Q: What chemical problem does this site pose?

A: The target, a CBS domain-containing protein from Gammaproteobacteria, presents greasy helical faces bordered by charges, many acidic. A binder must cover the hydrocarbon while accommodating those charges. All structures and binding effects described here are predictions, not measurements.

Q: These are the sequences.

Target: MRPVTAVPESKRLNVLLREFRQNRNHMAIVIDEYGGIAGLITIEDVLEEIVGEIEDETDVEEGQLIRPVNDSSFLVEALTPIEDFNAFFGTRFSDEEFDTIGGLVINAFGQLPTRNQSIRLDQFQFKVVHADERRLTRLRVTTGAADASN

Starting minibinder: SPPPPSRRDIRIARRYLLEFTLIFAEAYENGVDGEREFRRQFDRALRESHPRFHDDFRRFYRHFLRYRRTGSLDAAIDITESFLDLLEKLQ

The predicted pose of the binder on its target:
């Protein structure tokens, strides 16, 4: 396992794809900087990283808080007011403790989540598209999807 | 050679990269037959995008068709690599 370095995200993903090809395998074990197993990464994870990177850039340019991606997926800015989220999706999440959907989701995780972590609230899956060290900024919201892989 | 892509040209290419990636992801993850939709988006991409990106889109389509025909790991890796190559160009 190669240590993680400060390289472009797309560059690291290409290395993983070469590993998949060389090993004739659909997955790779990720080792953290402490030598422990951090997890598994698959081609599906690489595709989701690519989608997340693109969705991050596209939404900034368009200025929309909730944007359809396909029939069942939406890109949602974490700063979206809970009231606006509820109106769009027909939900009744409480806005008494949190002003934004991001705050509600952070509370559901119990801590600031990282990219690609996901959590299910009611029939919606919330996947983290972008978070930095201080804040959650963008989510992918999937409706009616089975929680098959995460 | 053609002039460099504008900021608008980059946004258009990024939008098509998203569309192709999502179509392939559905095919790979859920077995969805995306060939018709992929072709439709491919035809649109060639009409609307800057010529600098046309070879990338042709590579997407070629690898997608091979994946649909064979289901092979190599085809899945090849198309994913081609998505990453364009993503890097658009940074």
């Amino acid at each position: 396992m190669r240590p993680v370095t400060a390289v472009p995200e797309s560059k690291r993903l290409n290395v993983l794809l070469r590993e998949f090809r060389q090993n004739r395998n659909h997955m790779a074990i990720v080792i953290d900087e402490y030598g422990g197993i951090a997890g598994l990464i698959t081609i599906e994870d690489v595709l989701e990283e690519i989608v997340g990177e693109i969705e991050d850039e596209t939404d900034v340019e368009e200025g929309q808080l909730i944007r359809p991606v396909n029939d069942s997926s939406f890109l949602v800015e974490a700063l979206t007011p809970i009231e606006d989220f509820n109106a769009f999706f027909g939900t009744r999440f409480s806005d008494e403790e949190f002003d934004t959907i991001g705050g509600l989701v952070i509370n559901a995780f119990g801590q600031l989540p990282t990219r690609n972590q996901s959590i299910r609230l009611d029939q919606f899956q919330f996947k983290v598209v972008h978070a930095d060290e201080r804040r959650l900024t963008r989510l992918r919201v999937t409706t009616g999807a089975a929680d098959a892989s995460n | 050679s053609p002039p460099p892509p504008s900021r608008r040209d980059i946004r258009i290419a990024r939008r098509y990269l998203l569309e192709f990636t999502l179509i392939f992801a559905e095919a790979y993850e859920n077995g969805v037959d995306g060939e018709r939709e992929f072709r439709r988006q491919f035809d649109r991409a060639l009409r609307e995008s800057h010529p600098r990106f046309h070879d990338d889109f042709r590579r997407f389509y070629r690898h997608f068709l091979r994946y649909r025909r064979t289901g092979s790991l190599d085809a899945a890796i090849d198309i994913t690599e081609s998505f990453l190559d364009l993503l890097e160009k658009l940074q």

Where do they meet?

A: Binder helices 1 and 4 cover the target's Leu17, Leu47, Ile50 and Ile54, while binder carboxylates pair with target Arg21.

Q: How does L73Y/F83I fare?

A: It scores below the starting design. In helix 4, Tyr73 trades the target's Arg24 and Asn25 for Phe20 and Ile43, while Ile83 shifts from target Leu47 to Ile50. Binder Tyr28 also loses its hydrogen bond to target His26. Either mutation could be responsible.

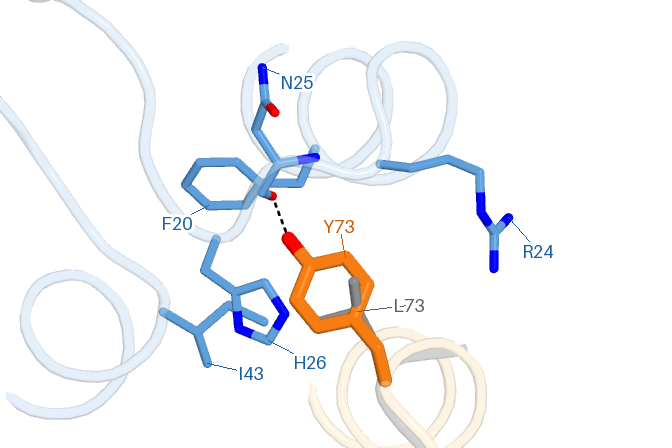
L73Y near target Phe20, Arg24, Asn25 and His26, with the old side chain gray, the new orange and target residues blue. In every panel, a dashed line is a polar contact in that particular model; the description keeps to bonds found in a majority of the models.

Q: What about L22Y/Y28T, in helix 1?

A: The pair is predicted to be neutral. Tyr22 keeps leucine's contacts and adds a hydrogen bond to target Glu55, but little Thr28 gives up the bond to target His26 and most of tyrosine's packing. The effects may cancel.

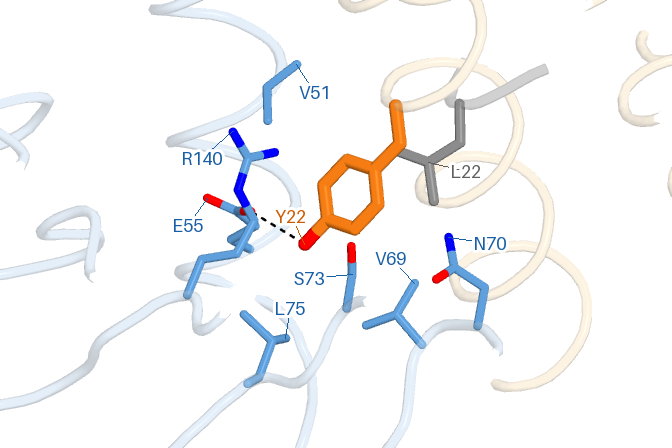
L22Y among target Val51, Glu55, Val69 and Arg140.

Q: And L84I?

A: The prediction is essentially unchanged. Leucine's isomer loses target Asn14 but still fills the patch formed by Ser10, Leu13, Leu17 and Ile50.

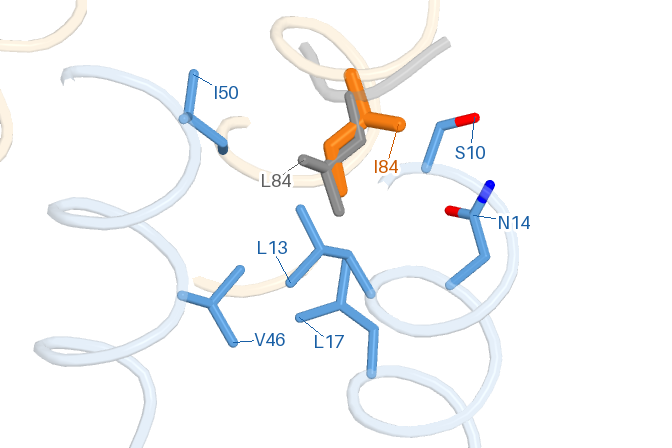
L84I beside target Leu13, Asn14, Leu17 and Ile50.

Q: What does E88S do?

A: This candidate scores level with the running best. Binder Glu88 only grazes target Ser10, so serine's lack of contact probably costs little.

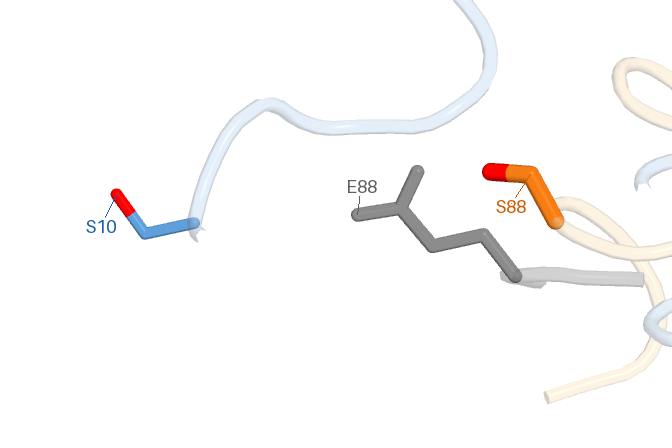
E88S near target Ser10.

Q: And R11Q/E81L?

A: There is no clear predicted change. Either residue at binder position 11 merely brushes target Glu61. Leu81 gives up the salt bridge to target Arg21 but packs against Asn14 and Leu17, perhaps an even exchange.

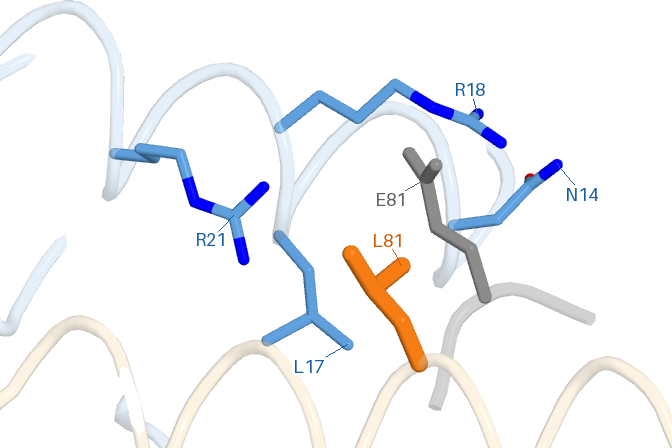
E81L with target Asn14, Leu17 and Arg21.

Q: How do the aromatics of L17F/L18Y do?

A: They come out even in the prediction. Both still lie against target Ile54, and Tyr18 hydrogen-bonds to Glu55. However, binder Arg14 loses its salt bridge to target Glu57, possibly offsetting that.

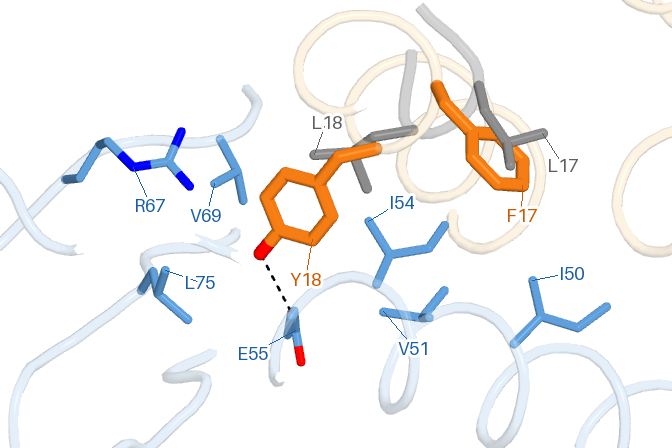
L18Y and L17F around target Ile54, Glu55 and Val69.

Q: What comes of D74W/L84K?

A: It is a poorer predicted binder. Trp74 replaces a salt bridge to target Arg21 with packing. Lys84 pairs with target Glu53 but leaves Leu13 and Leu17. Lost charge pairing and lost hydrophobic cover are both plausible causes.

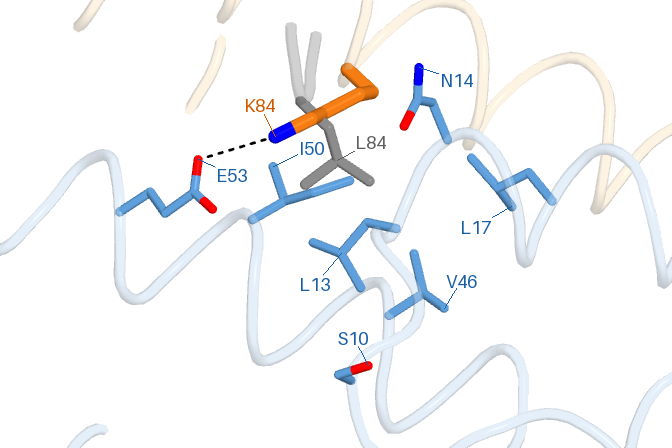
L84K with target Leu13, Leu17, Ile50 and Glu53.

Q: And A25F/L73S?

A: This is a predicted loss. Phe25 reaches the target's Glu44, Leu47 and Glu48, more than alanine does, but Ser73 is too short to replace leucine against the Arg24–His26 loop. Uncovering that loop may hurt, as may placing a ring between carboxylates.

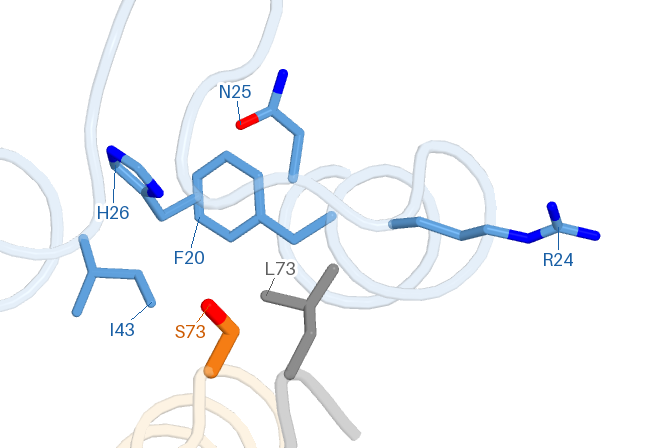
L73S facing target Arg24, Asn25 and His26.

Q: What about F83Y?

A: It is predicted to be neutral. Phenylalanine rests on target Leu47, whereas tyrosine only skims Leu47 and Ile50, suggesting that this contact contributes little.

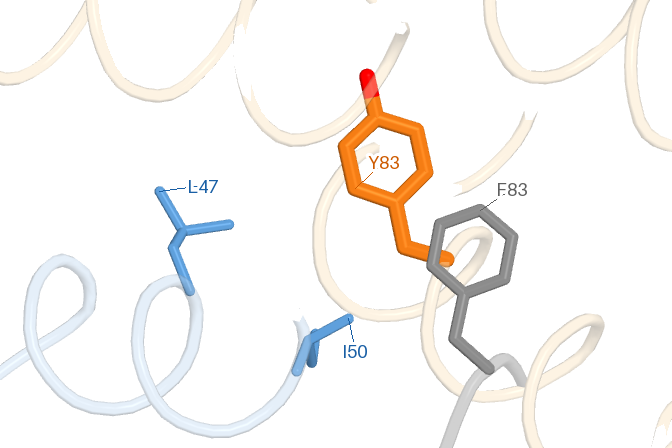
F83Y beside target Leu47 and Ile50.

Q: How does R14L/T80I compare?

A: It scores above the start and becomes the running best. Leu14 forfeits salt bridges to target Glu57 and Glu61, retaining packing on Glu57. Ile80 replaces threonine's hydroxyl with hydrocarbon between target Leu17 and Leu47, which plausibly suits that greasy surface. Binder Leu87 also reaches target Ile54. Neither mutation can be credited alone.

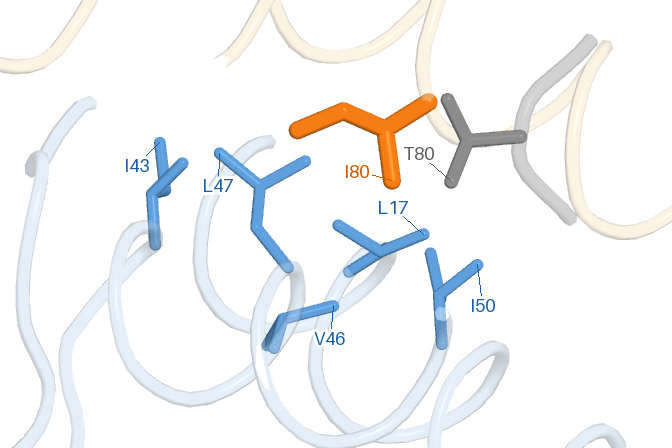
T80I among target Leu17, Val46 and Leu47.

Q: And Y28E/E81D on that background?

A: It brings a large predicted loss. No reliable bound arrangement emerges, so the new contacts are unknown. Glu28 might be repelled by target Glu44, where tyrosine packed, and shorter Asp81 might miss target Arg21. Since earlier candidates tolerate losing either original side chain, misplaced charge is a reasonable suspicion.

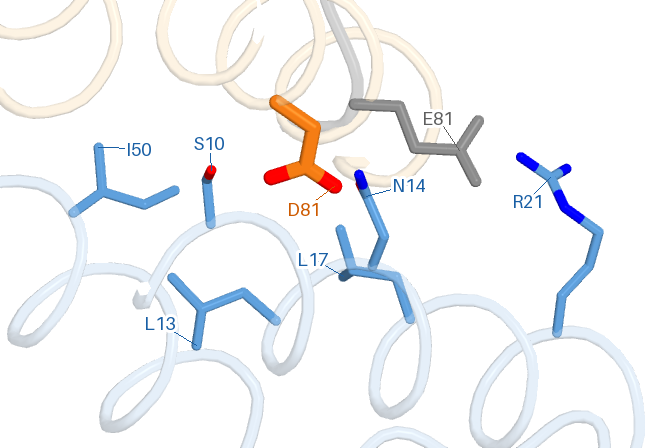
E81D laid onto the earlier design's pose, near target Leu17 and Arg21.

Q: What does R15I do?

A: It scores about the same as the running best. Binder Arg15 hardly meets target Pro68 and Val69, and isoleucine finds no lasting partner.

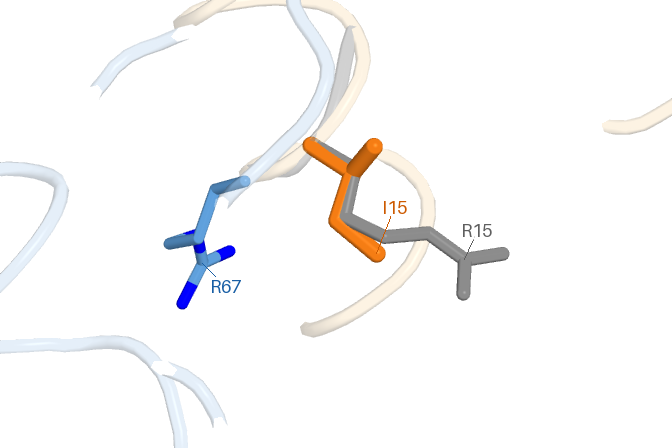
R15I near target Arg67, with the old binder laid onto the new pose.

Q: And E19G?

A: It gives a large predicted gain and is carried forward. Glu19's salt bridge to target Arg140 disappears, but the Gly19 backbone hydrogen-bonds to target Asn70. Binder Leu18 gains target Glu55 and Val69, and binder Ile23 gains Asn70. Removing the side chain probably lets helix 1 settle closer to this strand.

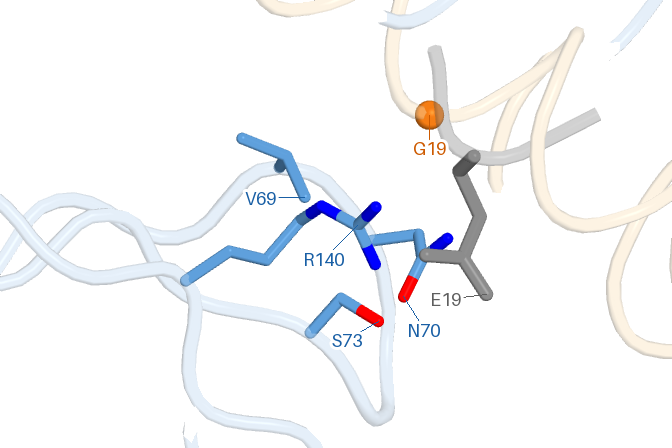
E19G beside target Val69, Asn70 and Arg140.

Q: How about E81L/L84Q?

A: The prediction barely moves. Leu81 exchanges the bridge to target Arg21 for packing on the target's Asn14, Leu17 and Arg18, while Gln84 keeps Ile50 but loses Leu13. Binder Asp74's bridge to Arg21 also lapses, so those pairings appear individually negotiable.

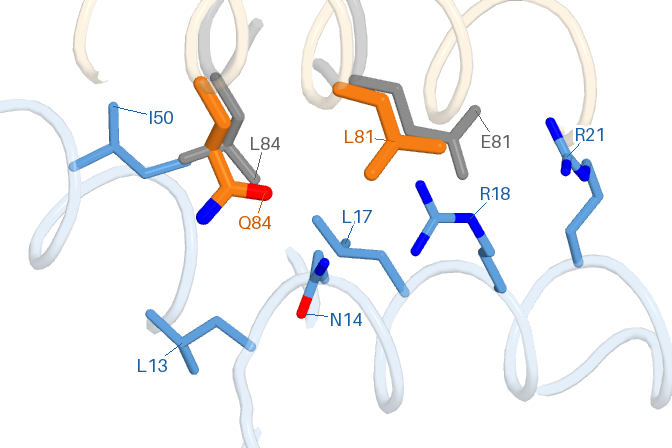
L84Q and E81L with target Leu13, Leu17, Arg21 and Ile50.

Q: And L84F/L87K?

A: It comes out far behind in the prediction. Phe84 leaves target Ile50, touching Leu13 and Asn14 instead. Lys87 keeps leucine's neighbours, target Glu53 and Ile54, and forms a salt bridge with Glu53. An ill-fitting ring or charge beside Ile54 could be costly, but the contacts do not explain so large a drop.

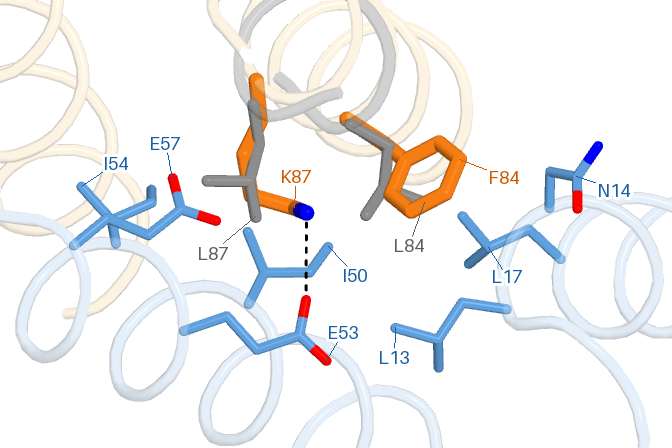
L84F and L87K near target Leu13, Ile50, Glu53 and Ile54.

Q: What happens with G19L/L87W?

A: It is predicted to be strongly deleterious. Trp87 spreads over more of the target and hydrogen-bonds to Glu57. Leu19, however, loses the backbone bond to target Asn70, and binder Leu18 loses target Val69. That fits a need for close approach at position 19, though tryptophan may share the blame.

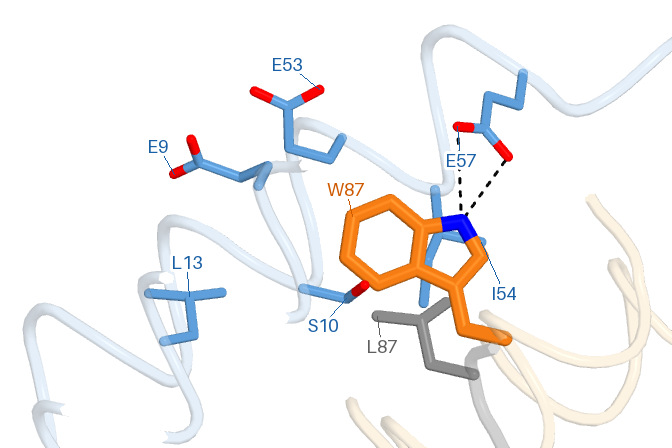
L87W among target Ser10, Glu53, Ile54 and Glu57.

Q: And R15I/A25K?

A: This is a better predicted binder and becomes the running best. In the Gly19 background, Arg15 bridges to target Glu61 and bonds to the Pro68 backbone; isoleucine instead packs on Thr58 and Arg67. Where Ala25 scarcely reached target Leu47, lysine lays its hydrocarbon there and pairs with Glu48. R15I's earlier neutrality points toward Lys25, but the background has changed, so credit is uncertain.

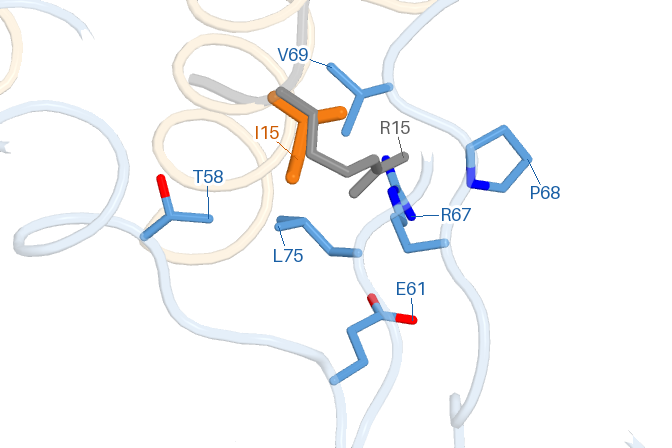
R15I with target Thr58, Glu61, Arg67 and Pro68.

Q: Which design is best overall?

A: That candidate, carrying R14L/R15I/E19G/A25K/T80I. It scores far above the start, with a confidently modelled interface.

Final sequence: SPPPPSRRDIRIALIYLLGFTLIFKEAYENGVDGEREFRRQFDRALRESHPRFHDDFRRFYRHFLRYRRTGSLDAAIDIIESFLDLLEKLQ

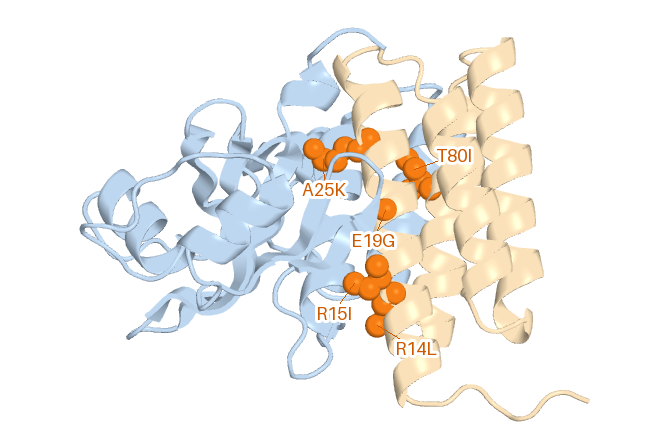
The final complex, with the target pale blue, the binder pale orange and side chains differing from the start as orange spheres.

Q: What does this target want from a binder?

A: The predictions favor aliphatic side chains along its greasy helices: binder Ile77 and Ile80 over target Leu17, Leu84 by Leu13 and Ile50, and Leu18 and Leu87 on Ile54. Binder Leu73 and Tyr28 flank target His26. The clearest preference is glycine at position 19, whose backbone reaches target Asn70.

Around the edge, the favored design sets Lys25 against target Glu48, binder arginines against Asp59, Glu61 and Asp71, and carboxylates against Arg21. Positions 83 and 88 tolerate some change.

The predictions argue against a large side chain at 19. More tentatively, since these mutations come in pairs, they disfavor acid at 28, serine or tyrosine at 73, and lysine or bulky rings at 84 and 87. An extra salt bridge alone is no assurance of a predicted gain.